Engineer: How does a binder cover exposed hydrophobic side chains on a helical surface while accommodating the charged groups beside them? The target is a DUF2007 domain-containing protein from Bacteroides pyogenes.

Target sequence: MKEEKYDKAVEVFRGSAWEAEVIKGLLQSHGIPCVIQDGRLGAIAPYIDPDISLLVTEEQYEAAKNLIESNKKKAND

Starting minibinder: PSVRERFVRDFRRIIRRVRSRRERRRLRRLLRLVKREVLPKLVNPKTAEALIAGLARYVAEGGKSSDSEVLSTFRMAVNQ

Backbone model:
């Protein structure tokens, strides 16, 4: 349940839109709320390499970061 | 259809919309790798939706990352 959308949000990942979508799915599958912050600059300027941020709450940051890093290790063997 | 069947169907739908024959061939190779290394662990429908959304974005932005990088990222998302 997401009653409030990240009034103290922190960035857990920054990169391409496609990577952010995939990582969002990972976090959500573990019950970690997150949102993609995009489109304000990147959508209007195709010649600028748009950075997409994936945001979580401060309370979830360490869990999200550890999950991403742990799963990166498993995916690489 | 199962989560896995819908995922493969949606992946193929994305491939069919790509106009470059060379790129369609590359994406079909990627799908074969994904079927071998990602699909067995793909059980959560929300994860499958996220992978398809990611694939659609990847294709729309020109598919610049290597197949290996895409595969590694997808594997990361289904591990647990």
């Amino acid at each position: 349940m997401k009653e409030e959308k990240y009034d103290k949000a922190v960035e857990v990942f920054r990169g391409s839109a496609w990577e952010a979508e995939v990582i969002k799915g990972l976090l959500q599958s573990h019950g970690i709320p997150c949102v993609i912050q995009d489109g304000r600059l990147g959508a209007i300027a195709p010649y600028i390499d748009p950075d997409i941020s994936l945001l979580v709450t401060e309370e979830q940051y360490e869990a999200a970061k550890n999950l991403i890093e742990s799963n990166k290790k498993k995916a690489n063997d | 259809p199962s989560v896995r069947e819908r995922f493969v169907r949606d992946f193929r739908r994305i491939i069919r919309r790509v106009r470059s024959r060379r790129e369609r061939r590359r994406l079909r190779r990627l799908l074969r790798l994904v079927k071998r290394e990602v699909l067995p662990k793909l059980v959560n429908p929300k994860t499958a939706e996220a992978l398809i959304a990611g694939l659609a974005r990847y294709v729309a932005e020109g598919g610049k990352s290597s197949d290996s990088e895409v595969l590694s990222t997808f594997r990361m998302a289904v591990n647990q």

Analyst: Binder helices 3 and 4 meet the target's W18 and V22, near its acidic E19 and E21. All structures and binding effects here are computed predictions, not measurements.

Engineer: Does the binder's M76E variant lose affinity for the target?

Analyst: Yes, predicted affinity falls sharply. On helix 4, M76 lies against target I23, L26, N71 and K72, with a backbone hydrogen bond to N71. Glutamate yields no reliable placement, probably because its charge suits this partly hydrophobic patch poorly.

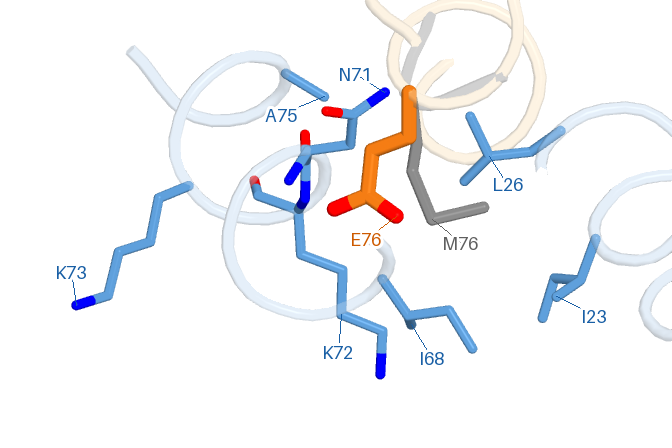
M76E overlaid on the parent's pose, with the old side chain gray, the new orange, and target residues including I23, L26 and N71 blue. In every panel, a dashed line is a polar contact in that particular model; the description keeps to bonds found in a majority of the models.

Engineer: Does S65L strengthen, weaken or preserve binding?

Analyst: Weakens it greatly, by this estimate. Binder loop residue S65 rests against target W18. With leucine the complex becomes uncertain, suggesting limited room.

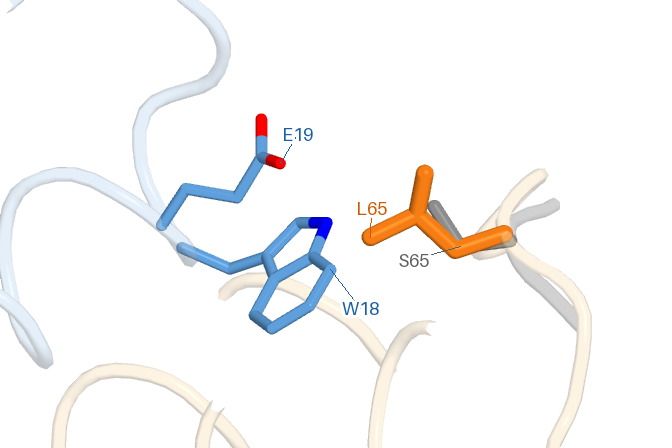
S65L overlaid on the parent's pose near target W18 and E19.

Engineer: Would the binder bind better or worse after Q80N?

Analyst: Better, as modelled. The terminal glutamine only grazes target K74, whereas N80 makes a backbone hydrogen bond to it. Binder R57 also gains a salt bridge with target E21, and either may help. This becomes the parent sequence.

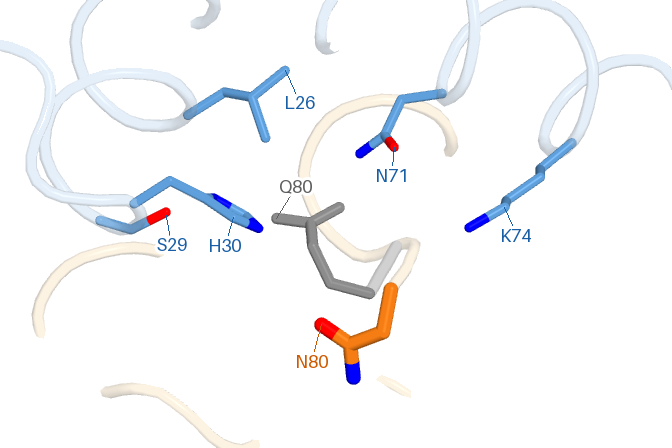
Q80N with target H30, N71 and K74.

Engineer: Tell me whether E61N leaves binding better or worse than the parent sequence.

Analyst: Far worse, in the prediction. E61 on helix 3 only skims target S16, A17 and W18, yet asparagine leaves no dependable arrangement. Such light contacts don't explain the loss.

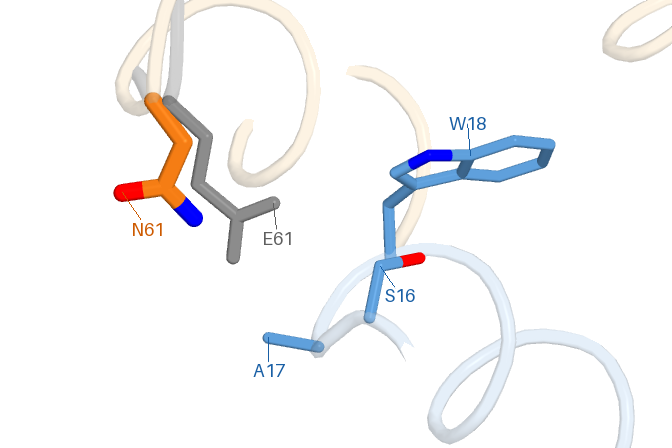
E61N overlaid on the parent's pose near target S16, A17 and W18.

Engineer: Does the G54F variant lose affinity?

Analyst: Yes, a large loss is predicted. G54 on helix 3 sits just within reach of target W18, E21 and V22. Phenylalanine leaves the docking unresolved, plausibly by holding the helices apart.

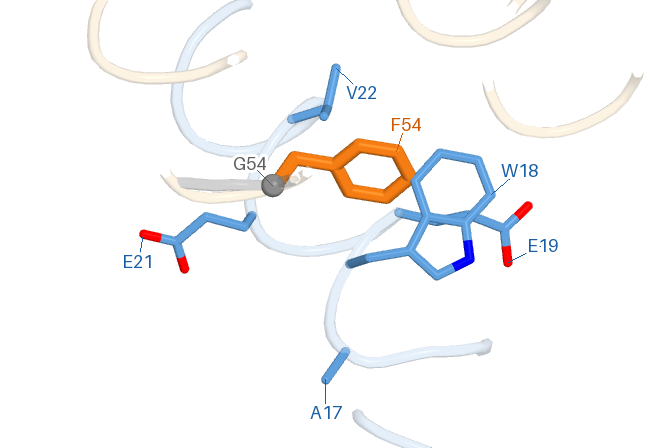
G54F overlaid on the parent's pose near target W18, E21 and V22.

Engineer: What is your best estimate for S65W?

Analyst: Much weaker predicted binding. In this parent sequence, S65 both touches and hydrogen-bonds to target W18. Tryptophan, like leucine, gives no trustworthy complex, again suggesting crowding.

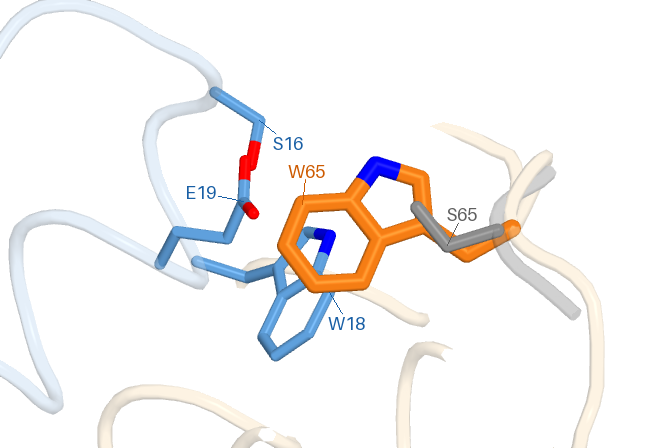
S65W overlaid on the parent's pose near target S16, W18 and E19.

Engineer: Would binding be better or worse after Y58A?

Analyst: Far worse, as computed. Y58 on helix 3 leans against target W18. With alanine the binder has no clear placement, probably because a methyl cannot replace the ring's broad surface.

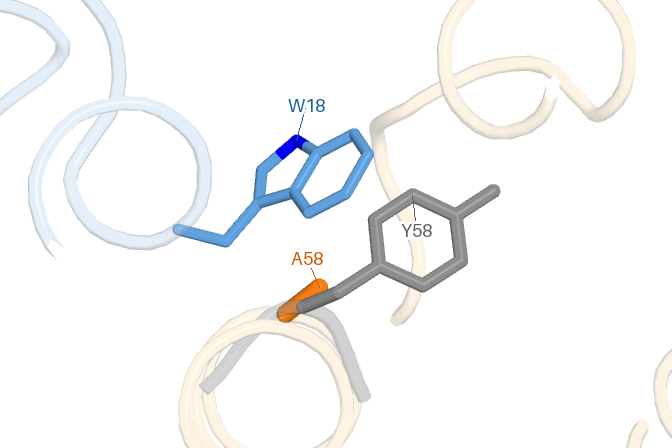
Y58A with target W18.

Engineer: Tell me how T73W compares with the parent sequence.

Analyst: Binding is expected to be worse. T73 on helix 4 meets target W18 and V22, and tryptophan additionally reaches target F13, E19 and I23. However, binder S65 loses target W18, binder M76 loses target I23, and binder E69 approaches the like-charged target E19. The bulk seems to disturb its neighbors.

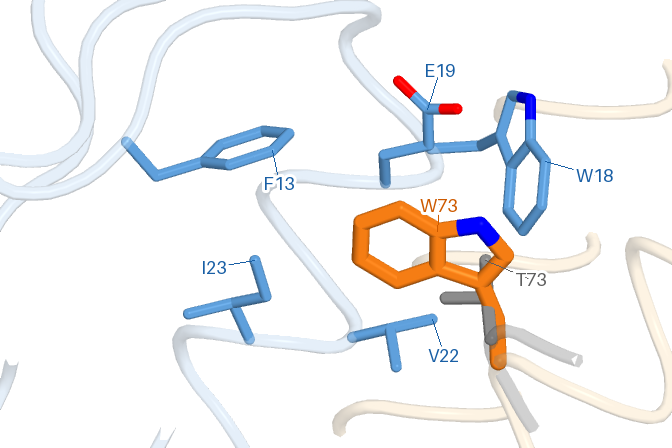
T73W with target F13, W18, E19, V22 and I23.

Engineer: Does the Y58F variant lose affinity?

Analyst: No, predicted affinity is about the same. Phenylalanine keeps the contact with target W18. Taken with alanine, this suggests the ring matters more than the hydroxyl. The parent sequence keeps tyrosine.

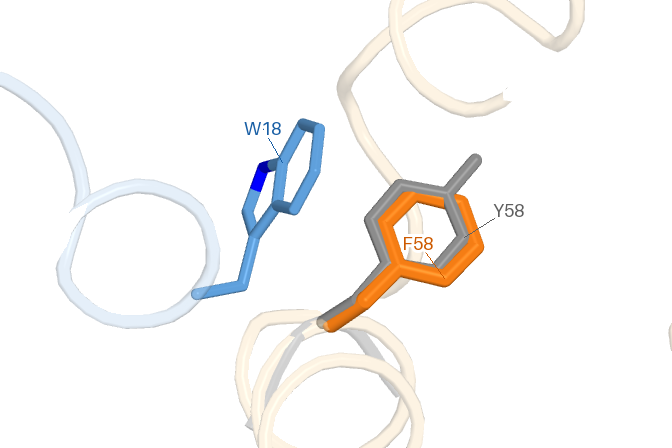
Y58F with target W18.

Engineer: Does K64M strengthen, weaken or preserve binding?

Analyst: Weakens it greatly, by this estimate. Binder loop residue K64 forms a salt bridge with target D49. Methionine finds no lasting partner, and binder S65 no longer nestles against target W18. The positive charge probably anchors this loop.

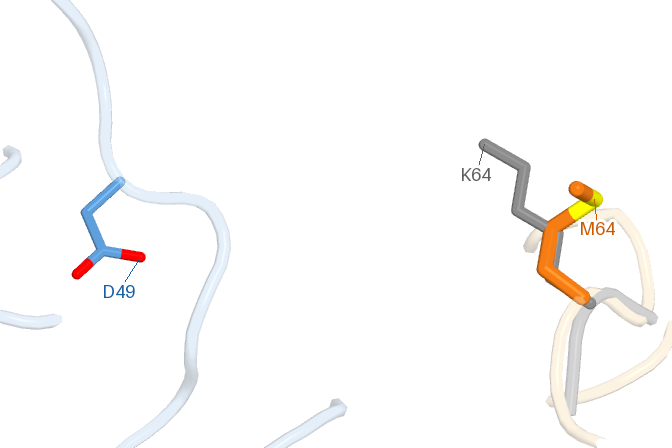
K64M with target D49.

Engineer: Would the binder do better or worse with T47V?

Analyst: Better, as modelled. T47 on helix 3 brushes target S29, while valine brushes both G25 and S29. Binder M76 loses its contact with target L26. Exchanging a hydroxyl for a methyl may favor the helix, but the contacts don't explain the gain. T47V joins Q80N in the parent sequence.

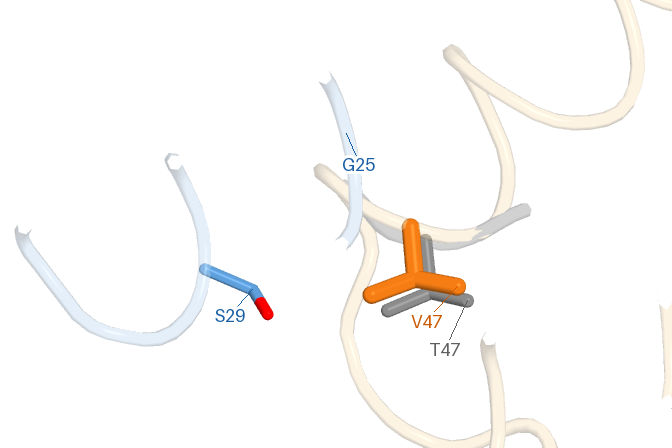
T47V with target G25 and S29.

Engineer: Tell me whether A50E leaves binding better or worse.

Analyst: Far worse, in the prediction. A50 on helix 3 sits against target G25, and glutamate leaves the binder's position uncertain. A long, charged group probably fits badly so near the target's backbone and its acidic E21.

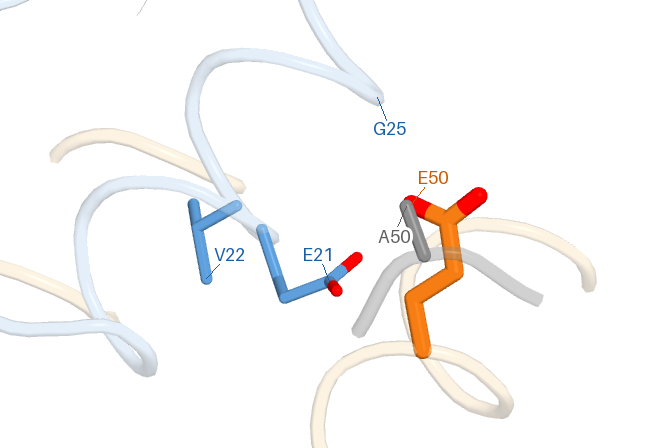
A50E with target E21, V22 and G25.

Engineer: Does the G54I design lose affinity?

Analyst: Yes, computed affinity drops steeply. Glycine's light contacts with target W18, E21 and V22 give way to an unsettled complex. Branched and aromatic replacements fare alike, pointing to a lack of space.

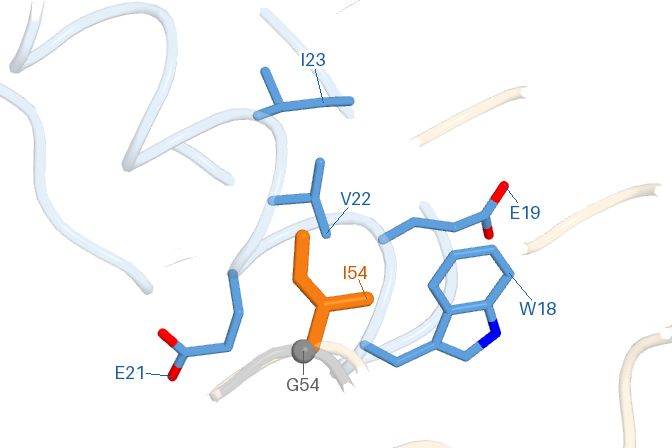
G54I overlaid on the parent's pose near target W18, E21 and V22.

Engineer: Could you estimate whether A50G strengthens, weakens or preserves binding?

Analyst: Strengthens it, by this estimate. Alanine's contact with target G25 gives way to glancing contacts with target E21, V22 and G25. Binder N44 now meets target S29, and binder K46 meets target Q28 and S29. Removing the methyl may let the helices approach more closely, which also fits the glutamate result. The parent sequence takes on A50G.

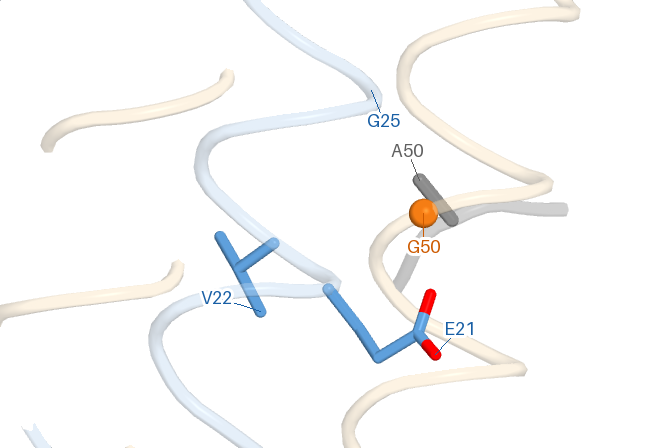
A50G with target E21, V22 and G25.

Engineer: Would binding be better or worse after R75K?

Analyst: Neither, it is expected to be similar. R75 on helix 4 only grazes target A75 in this parent sequence, and lysine keeps both that contact and the charge. Arginine stays.

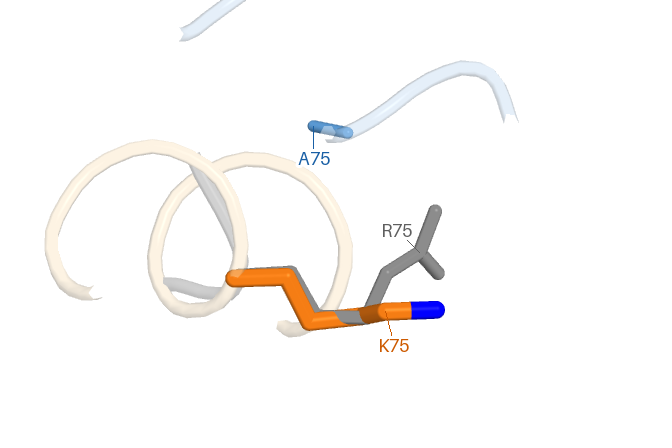
R75K with target A75.

Engineer: Tell me how E69L compares with the parent sequence.

Analyst: Predicted binding looks about equal. E69 on helix 4 skims target W18. Leucine lays more hydrophobic surface against that ring without evident benefit, and is not carried forward.

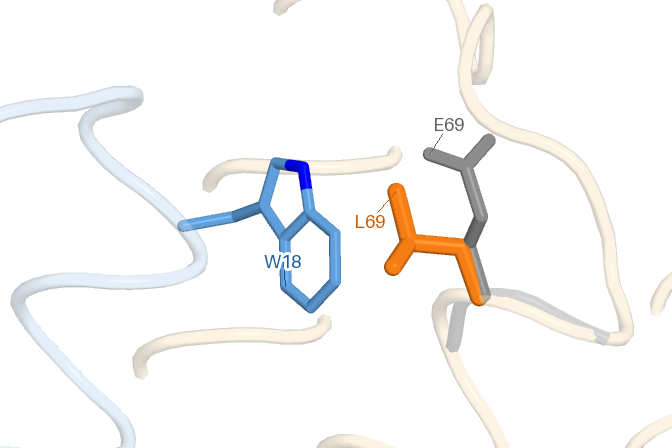
E69L with target W18.

Engineer: Does the E69Y design lose affinity?

Analyst: No, modelled affinity is roughly preserved. Tyrosine lies against target W18 and E19 and hydrogen-bonds to E19, but binder S65 loses its hydrogen bond and contact with W18. Gains and losses may cancel. The parent sequence keeps E69.

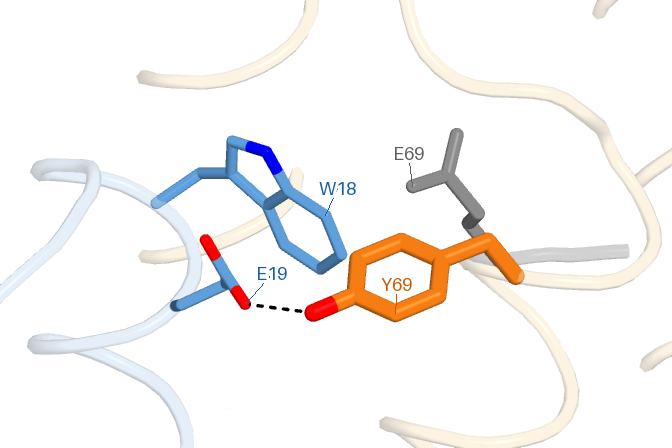
E69Y with target W18 and E19.

Engineer: Does S65M strengthen, weaken or preserve binding?

Analyst: Weakens it, by this estimate. Methionine still touches target W18 but lacks serine's hydrogen bond, and binder N79 loses a hydrogen bond to the backbone of target N71. A flexible chain may fit more easily than leucine or tryptophan, though the parent sequences differ.

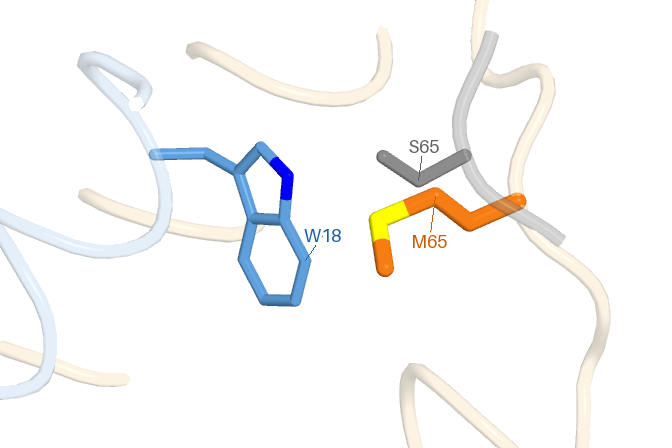
S65M with target W18.

Engineer: Which design ranks highest overall?

Analyst: T47V/A50G/Q80N, which is predicted to bind far better than the start.

Its sequence: PSVRERFVRDFRRIIRRVRSRRERRRLRRLLRLVKREVLPKLVNPKVAEGLIAGLARYVAEGGKSSDSEVLSTFRMAVNN

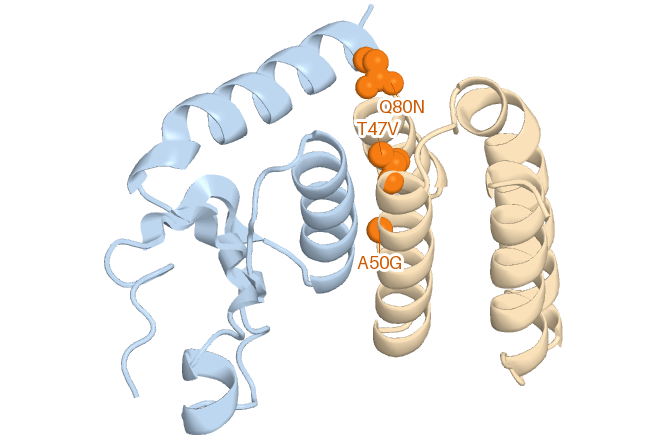
The whole complex, with the target pale blue, the binder pale orange and the T47V/A50G/Q80N positions as orange spheres.

Engineer: What does this target want from a binder?

Analyst: The predictions favor surrounding target W18 with binder R57, Y58, S65, V70 and T73, and covering target V22 with binder L51, T73 and F74. On the binder, they favor an aromatic ring at 58, small polar serine at 65, and glycine at 50 and 54, where the helices appear to run close. Valine is preferred to threonine at 47.

Around that core, they favor salt bridges from binder R57 to target E21 and from binder K64 to target D49, with binder M76, N79 and N80 holding the target's N71 to K74 stretch. Binder positions 69 and 75 tolerate the replacements considered. The predictions argue against bulk at binder 54, 65 or 73, glutamate at 50 or 76, asparagine at 61, and removing the ring at 58 or the charge at 64.